Interviewer: What is the target?

Designer: An ImmA/IrrE family metallo-endopeptidase from Rhodospirillales, possibly just one domain of it. The site is a mostly helical surface, a hydrophobic patch edged with polar side chains. All structures and outcomes here are computed, and none is measured.

Interviewer: The target sequence is: MADHDFSPPKESGLTKQAVHRLAENVAGQLSFEPGGDLFVVLKKLGGRLAYKDFSGIDETDSGSLLVRQPGDFDIVIAKNTSPKRDRFTIAHEIGHYVLHYLLARQNGSPIQAMAAARYGSDRTEWEANWFAAAFLMPEQEFREAYEELGQDVFAVAERFGVSTKAARIRAEALGLRESTG

The starting design, a 75-residue minibinder, is: SYDDWKEKMLKRYEERKKDVSDENRKELLKLFKAMMKDLEEAMKKAEKDGGKKDDFFVIIAIVEIAFDIAFIILR

In silico complex, binder last:
Amino acid sequence: MADHDFSPPKESGLTKQAVHRLAENVAGQLSFEPGGDLFVVLKKLGGRLAYKDFSGIDETDSGSLLVRQPGDFDIVIAKNTSPKRDRFTIAHEIGHYVLHYLLARQNGSPIQAMAAARYGSDRTEWEANWFAAAFLMPEQEFREAYEELGQDVFAVAERFGVSTKAARIRAEALGLRESTG
Amino acid sequence: SYDDWKEKMLKRYEERKKDVSDENRKELLKLFKAMMKDLEEAMKKAEKDGGKKDDFFVIIAIVEIAFDIAFIILR
Repeated sequence: MADHDFSPPKESGLTKQAVHRLAENVAGQLSFEPGGDLFVVLKKLGGRLAYKDFSGIDETDSGSLLVRQPGDFDIVIAKNTSPKRDRFTIAHEIGHYVLHYLLARQNGSPIQAMAAARYGSDRTEWEANWFAAAFLMPEQEFREAYEELGQDVFAVAERFGVSTKAARIRAEALGLRESTG
Repeated sequence: SYDDWKEKMLKRYEERKKDVSDENRKELLKLFKAMMKDLEEAMKKAEKDGGKKDDFFVIIAIVEIAFDIAFIILR
């Protein structure tokens, strides 16, 4: 069995705002709506999802991304996680695929295969988180839902299929809610 | 530069269309032409406004990713 050498992700260098704009455009291109089905997204992109057995042994209970070529990747996530955490983890790994694989190759990187663990460089992980937040909770839809649902973060989190914590952080980042620290 | 980027994208289009069915090649061509037109218009605006390079780089990234995703879907 031939194993490819997998390159680690390298930061894209995009600003947070640029990553957000890119993530929202990718979601639109894939017809992904708030609360939508991420398996449909993965199928369109050529990705597959798998769960690992040893989540309790692993010091970092995180997902991982293995890309062999464009349109051929696997996302592996831990078994003992919640569906909403899983959705954020999947979107995070899609962020690595877009930002650290596809975009890198467009900019001249010679990588063929890439492996992204949850614990990469601080910047690459920040970029993937920025992508995931905007992909799952696009700004305009989030602002509208926040007002429609009476600023109820629990209801907003349900609408977008994310944790209450993720929705609260998003609301604070968009200036819809004061940060409590 | 813009000219270098155009040449790069054209080469990628020509290479990738070979792996796409005849019917999907027409859709790929439509998308490629639209993306190149949108970028050309953005370039003209940036040139007139004295060049907000950050906006230009974001537009390029969006276009490049959109083309990659379109190819992945259409192959």

How do they meet?

Designer: Mainly through the binder's third helix. Its Val58, Ile62, Ile65, Ile69 and Ile72 form a hydrophobic stripe running from target Ala18, past Leu22 and Val26, to Leu45. Binder Asp55 makes a salt bridge with target Arg21, while binder Lys8, Arg12 and Asp68 hydrogen-bond to target Gln106.

Interviewer: What happens with E64D/A66D/I69V/A70I?

Designer: That variant is expected to be a much weaker binder, with no reliable placement on the target. It shortens binder Ile69, which lies against target Val26, Gln29 and Leu45, and adds charge and bulk near Gln29, but the four effects cannot be separated. The start remains the working design.

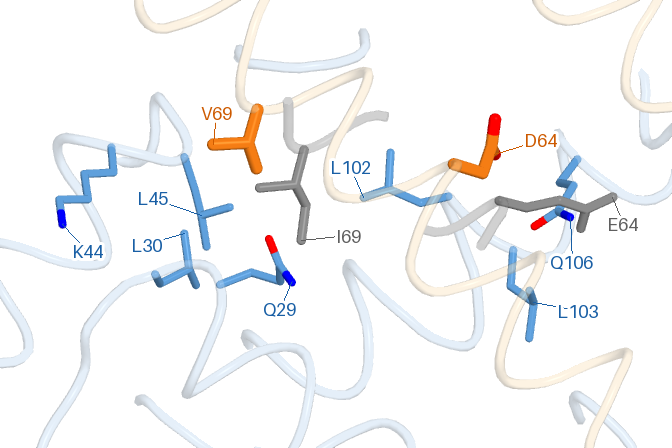
I69V and E64D near target Leu45 and Gln106, with old side chains gray, new ones orange and target residues blue. In every panel, a dashed line is a polar contact in that particular model; only those that persist from model to model count as bonds in the text.

Interviewer: And E47K/I65V?

Designer: A stronger binder is expected, so this becomes the working design. Binder Val65 keeps isoleucine's contacts with target Leu22, Val98 and Leu103, giving up Leu102. The smaller side chain may fit more easily, though the charge reversal at 47, away from the interface, could also contribute.

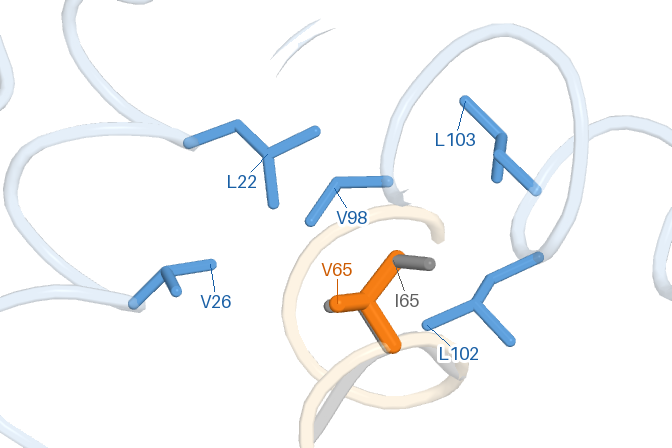
I65V with target Leu22, Val98, Leu102 and Leu103.

Interviewer: How about D55E/I62V/D68G/I69L?

Designer: It is expected to bind far more weakly and is dropped. No dependable bound arrangement emerges. Glycine cannot make binder Asp68's side-chain hydrogen bond to target Gln106 and tends to loosen helices, but the salt bridge and two stripe residues change too.

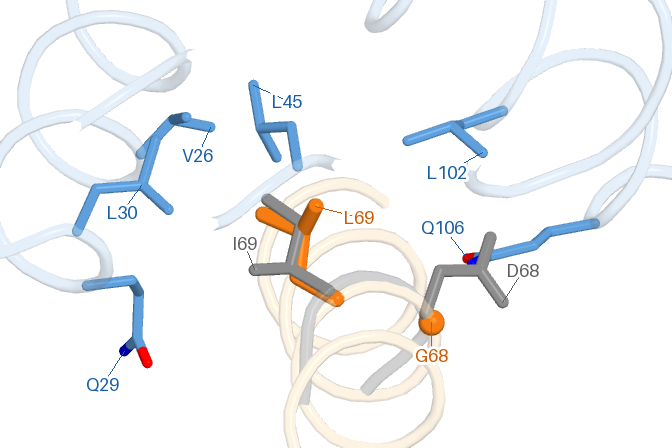
I69L and D68G with target Val26, Leu45 and Gln106.

Interviewer: What does L10W do?

Designer: It gives an expected stronger binder, and is kept. Neither leucine nor tryptophan at this first-helix position engages the target. Binder Arg75 gains a hydrogen bond to the backbone of target Pro70, so the effect is presumably indirect.

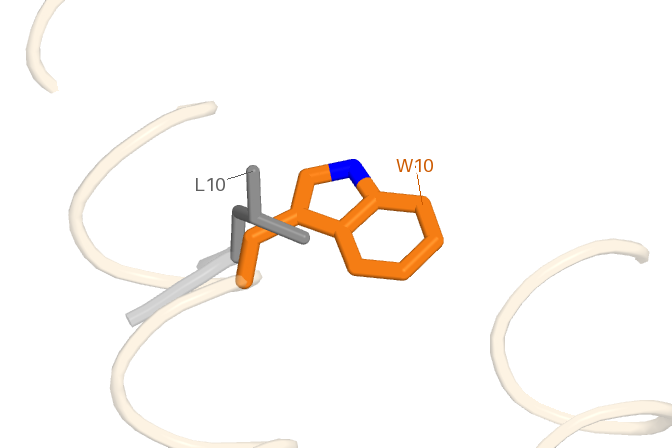
L10W, with no target residue close enough to draw.

Interviewer: And I62D/A66S?

Designer: Expect a much weaker binder, which is set aside. Binder Ile62 covers target Arg21, Leu22 and Asn25, whereas aspartate reaches only Asn25. Although Asp62 hydrogen-bonds there and Ser66 adds a bond to target Gln29, these probably cannot repay putting a charge where a hydrophobic contact was.

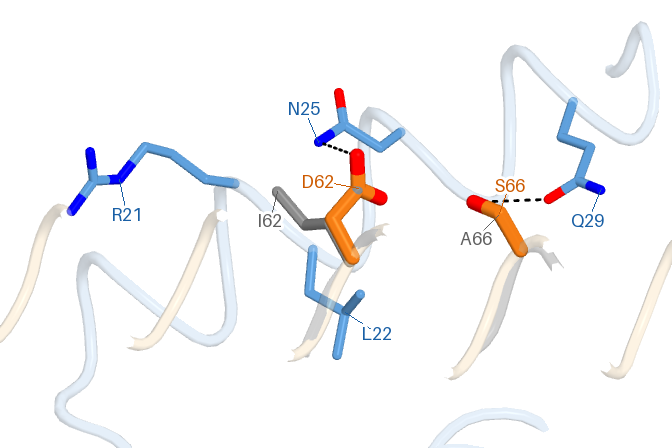
I62D and A66S with target Arg21, Leu22, Asn25 and Gln29.

Interviewer: What about R12K/A66S?

Designer: Expected binding is about the same, so the working design stands. Binder Lys12 preserves arginine's hydrogen bond to target Gln106, and Ser66 adds bonds to target Asn25 and Gln29. Serine seems tolerated, which points to Asp62 as the previous variant's problem.

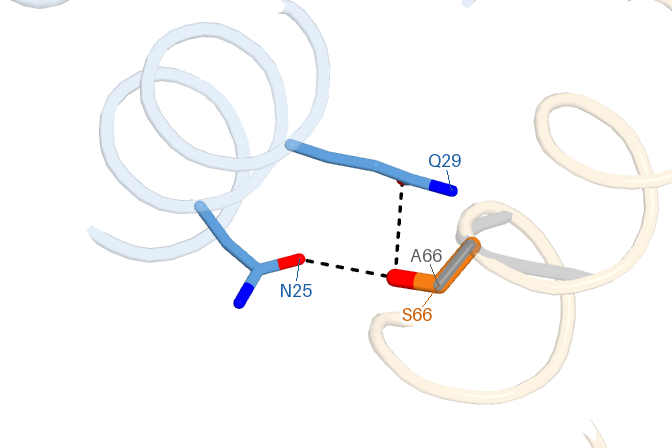
A66S with target Asn25 and Gln29.

Interviewer: Where does I69L/I73Y lead?

Designer: To a far weaker expected binder with an uncertain position, and it is discarded. Leucine branches differently from binder Ile69, and tyrosine is bulkier than Ile73, which rests against target Lys44. Either could spoil the fit.

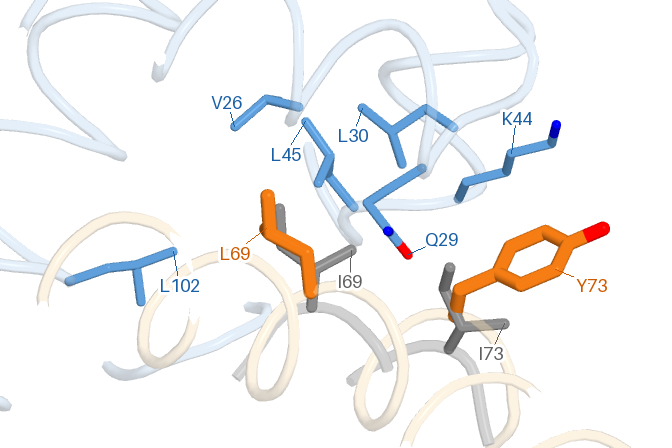
I69L and I73Y with target Val26, Lys44 and Leu45.

Interviewer: And V65Q/A66E?

Designer: This is expected to be a much weaker binder too, and is not kept. The complex cannot be modelled with confidence. Glutamine brings a polar amide to binder Val65's place among target Leu22, Val98 and Leu103, a plausible cost, while glutamate may crowd target Gln29.

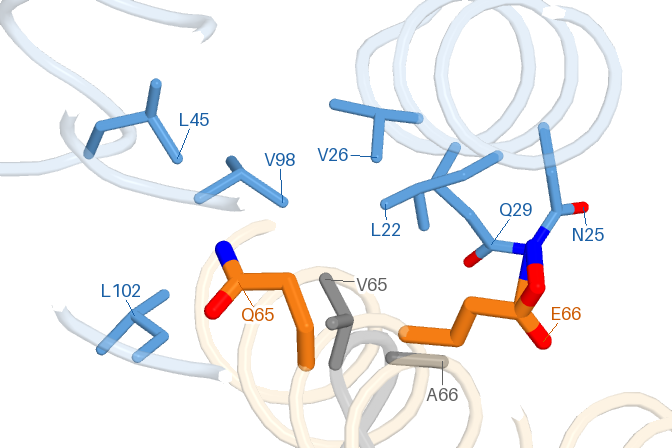
V65Q and A66E with target Leu22, Gln29 and Val98.

Interviewer: What does E64L do alone?

Designer: It makes for an expected weaker binder, so binder Glu64 stays. Leucine keeps both the contact and the backbone hydrogen bond with target Gln106, though binder Arg75 loses its bond to target Pro70. The local contacts don't explain the decline.

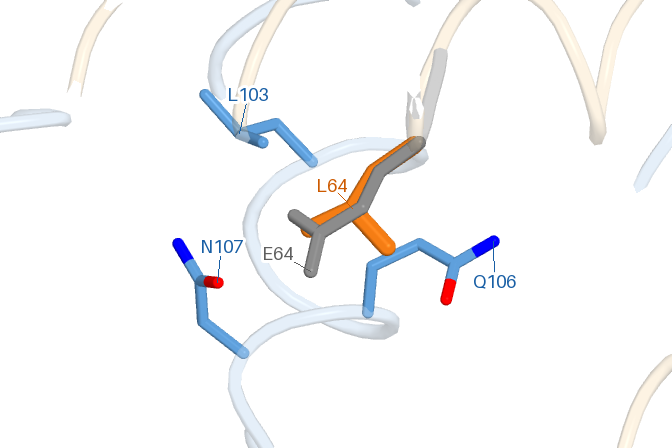
E64L with target Leu103, Gln106 and Asn107.

Interviewer: And V58A?

Designer: The variant is expected to be a stronger binder and becomes the working design. Binder Val58 touches target Ala18 and Arg21, and alanine touches only Ala18. Binder Asp54 now reaches target Thr15, while Ile73 leaves target Lys44. Perhaps the smaller side chain lets this end of the helix settle closer.

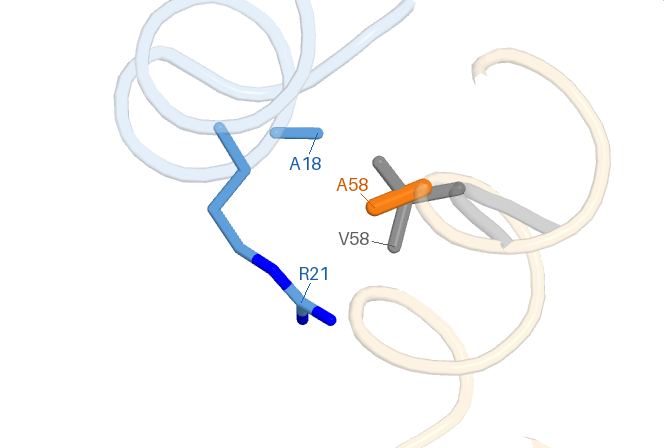
V58A with target Ala18 and Arg21.

Interviewer: How does L28F/A66S fare?

Designer: Stronger binding is expected, and both edits carry forward. Binder Ser66 adds hydrogen bonds to target Asn25 and Gln29, keeping alanine's backbone bond to Gln29. Phe28, in the binder's second helix, stays clear of the target. Serine brought no net gain alongside R12K, so it cannot simply take the credit.

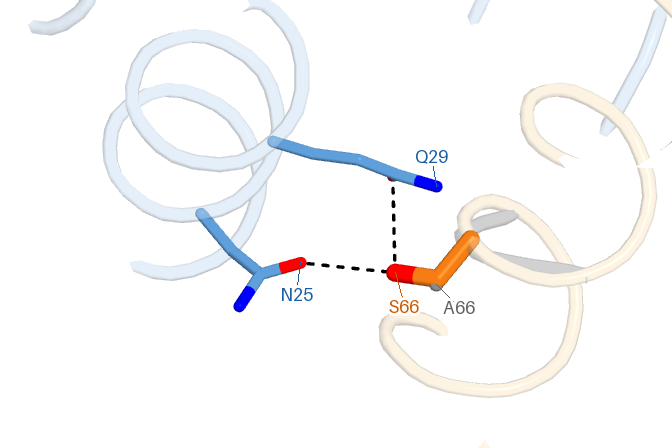
A66S beside target Asn25 and Gln29.

Interviewer: What about F32A/I73L?

Designer: A much weaker binder is expected, so neither edit stays. Binder Leu73 keeps target Lys44 and adds Leu30, while Ile72 loses target Pro70. Binder Phe32 is outside the interface, but removing its ring may hollow out the binder's core.

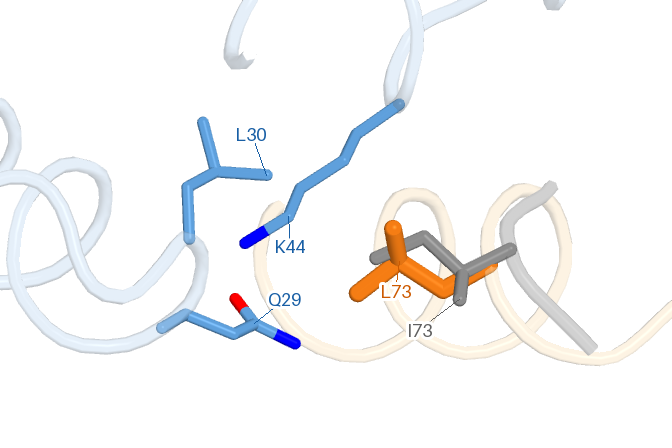
I73L with target Gln29, Leu30 and Lys44.

Interviewer: And S66E/I69L?

Designer: It is expected to bind much more weakly and is rejected. Binder Glu66 loses serine's side-chain hydrogen bonds, and Leu69 trades target Leu45 for Leu102. Contacts with target Thr15 and Ala18 also vanish, suggesting that the whole helix shifts.

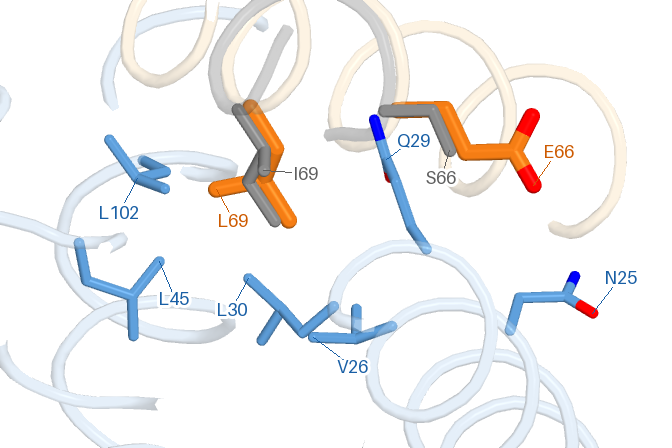
I69L and S66E with target Asn25, Gln29, Leu45 and Leu102.

Interviewer: What comes of R12A/I59L/I62V/E64L?

Designer: An expected weaker binder, leaving the working design unchanged. Binder Ala12 loses target Gln106, Val62 loses target Arg21, and position 59 still only grazes Arg21. Leu64 adds target Leu103, but that edit was unfavorable alone and may contribute here.

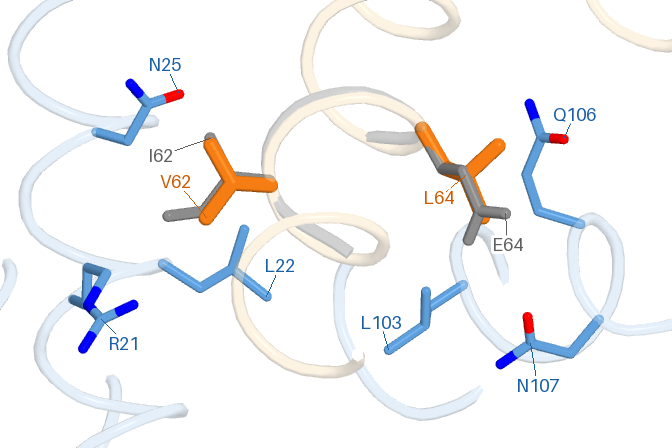
I62V and E64L with target Arg21, Leu22, Leu103 and Gln106.

Interviewer: And D4E/R12L/F32A/M36L?

Designer: That is expected to be a far weaker binder, and is dropped. Binder Leu12 gives up arginine's hydrogen bond to target Gln106, and the other three positions lie off the interface. Both variants containing F32A fare badly, which hints at damage to the fold.

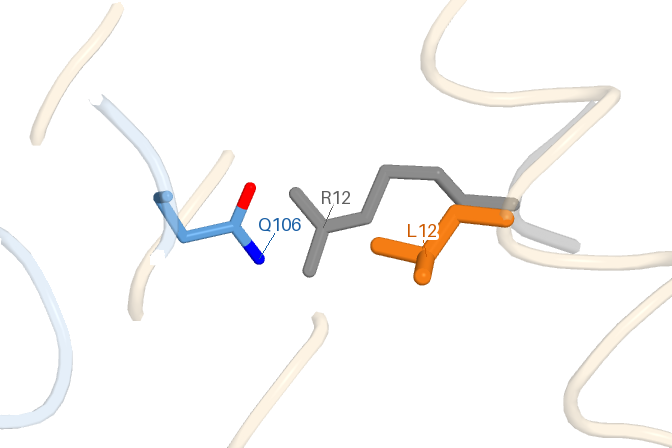
R12L with target Gln106.

Interviewer: How about W5F/R12L/S21P/F56Y?

Designer: This one is expected to be a stronger binder and takes over as the working design. Binder Leu12 again just brushes target Gln106, so arginine's bond appears dispensable. The other three edits make no lasting target contact. Binder Lys8 gains a hydrogen bond to target Gln106, Asp54 gains one to target Thr15, and Ala58 reaches target Arg21. No single edit can be credited.

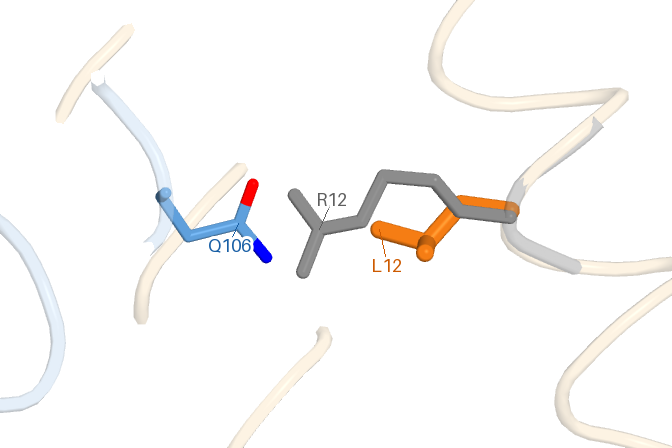
R12L beside target Gln106.

Interviewer: And L12A/E64D?

Designer: A weaker binder is expected, so it is passed over. Binder Ala12 loses its faint contact with target Gln106. Asp64 stays on Gln106 and bonds to it through the backbone, but loses target Leu103, perhaps because it is shorter. The new contacts with target Thr15 and Arg21 also lapse.

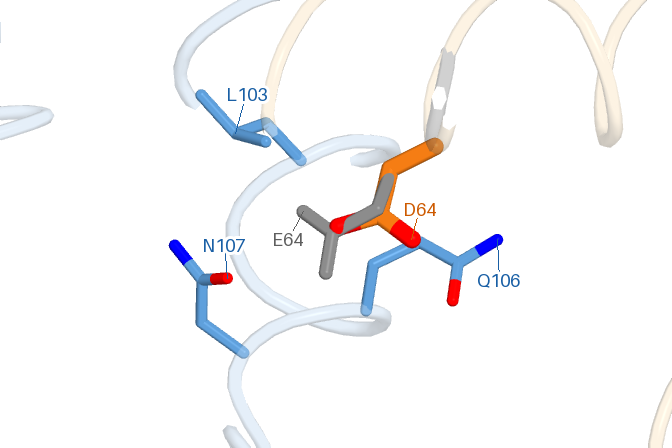
E64D with target Leu103, Gln106 and Asn107.

Interviewer: What does R75K do?

Designer: It is expected to be an equally strong binder, more or less, and arginine stays. Binder Arg75 hydrogen-bonds to the backbone of target Pro70, which lysine only skims, so that bond seems to matter little.

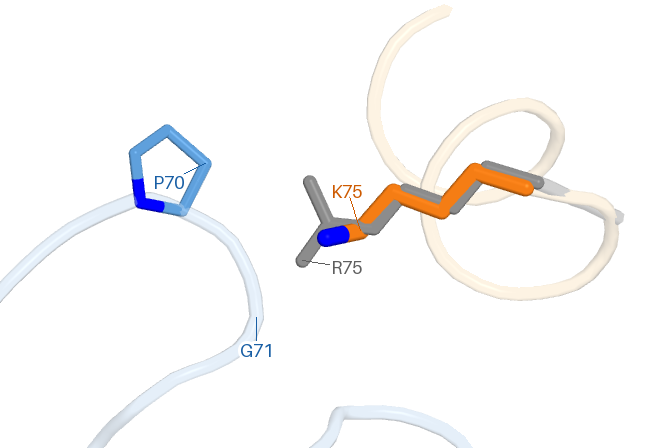
R75K with target Pro70 and Gly71.

Interviewer: Which design is best overall?

Designer: The one carrying W5F/L10W/R12L/S21P/L28F/E47K/F56Y/V58A/I65V/A66S. It is expected to be a much stronger binder than the start, with a confidently predicted interface. Its sequence is: SYDDFKEKMWKLYEERKKDVPDENRKEFLKLFKAMMKDLEEAMKKAKKDGGKKDDYFAIIAIVEVSFDIAFIILR

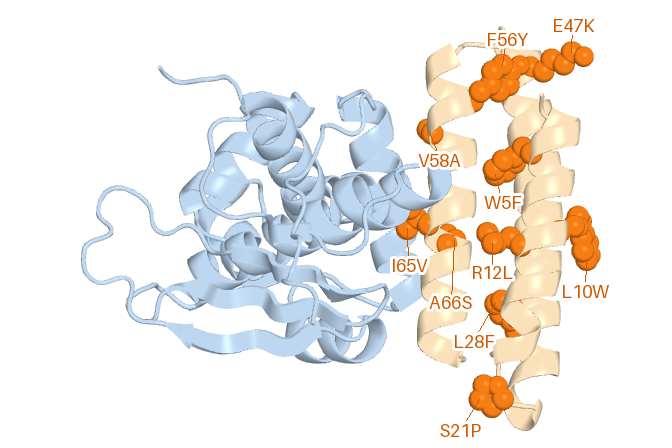
The final complex, with the target pale blue, the binder pale orange and side chains that differ from the start as orange spheres.

Interviewer: So what does this target want from a binder?

Designer: The predictions favor a helix with a closely fitting hydrophobic stripe. That means small Ala58 against target Ala18, Ile62 over target Leu22, Val65 among target Leu22, Val98 and Leu103, and Ile69 and Ile72 against target Leu45.

Around the stripe, they favor polar partners: binder Asp54 for target Thr15, Asp55 for Arg21, Ser66 for Asn25 and Gln29, and Lys8, Glu64 and Asp68 for Gln106.

They argue against leucine at binder position 64. Less certainly, since these edits come in combinations, they disfavor polar side chains at 62 or 65, acids at 66, replacing Ile69, and stripping the ring from Phe32. Extra contacts alone do not ensure a better prediction, and residues away from the interface can matter too.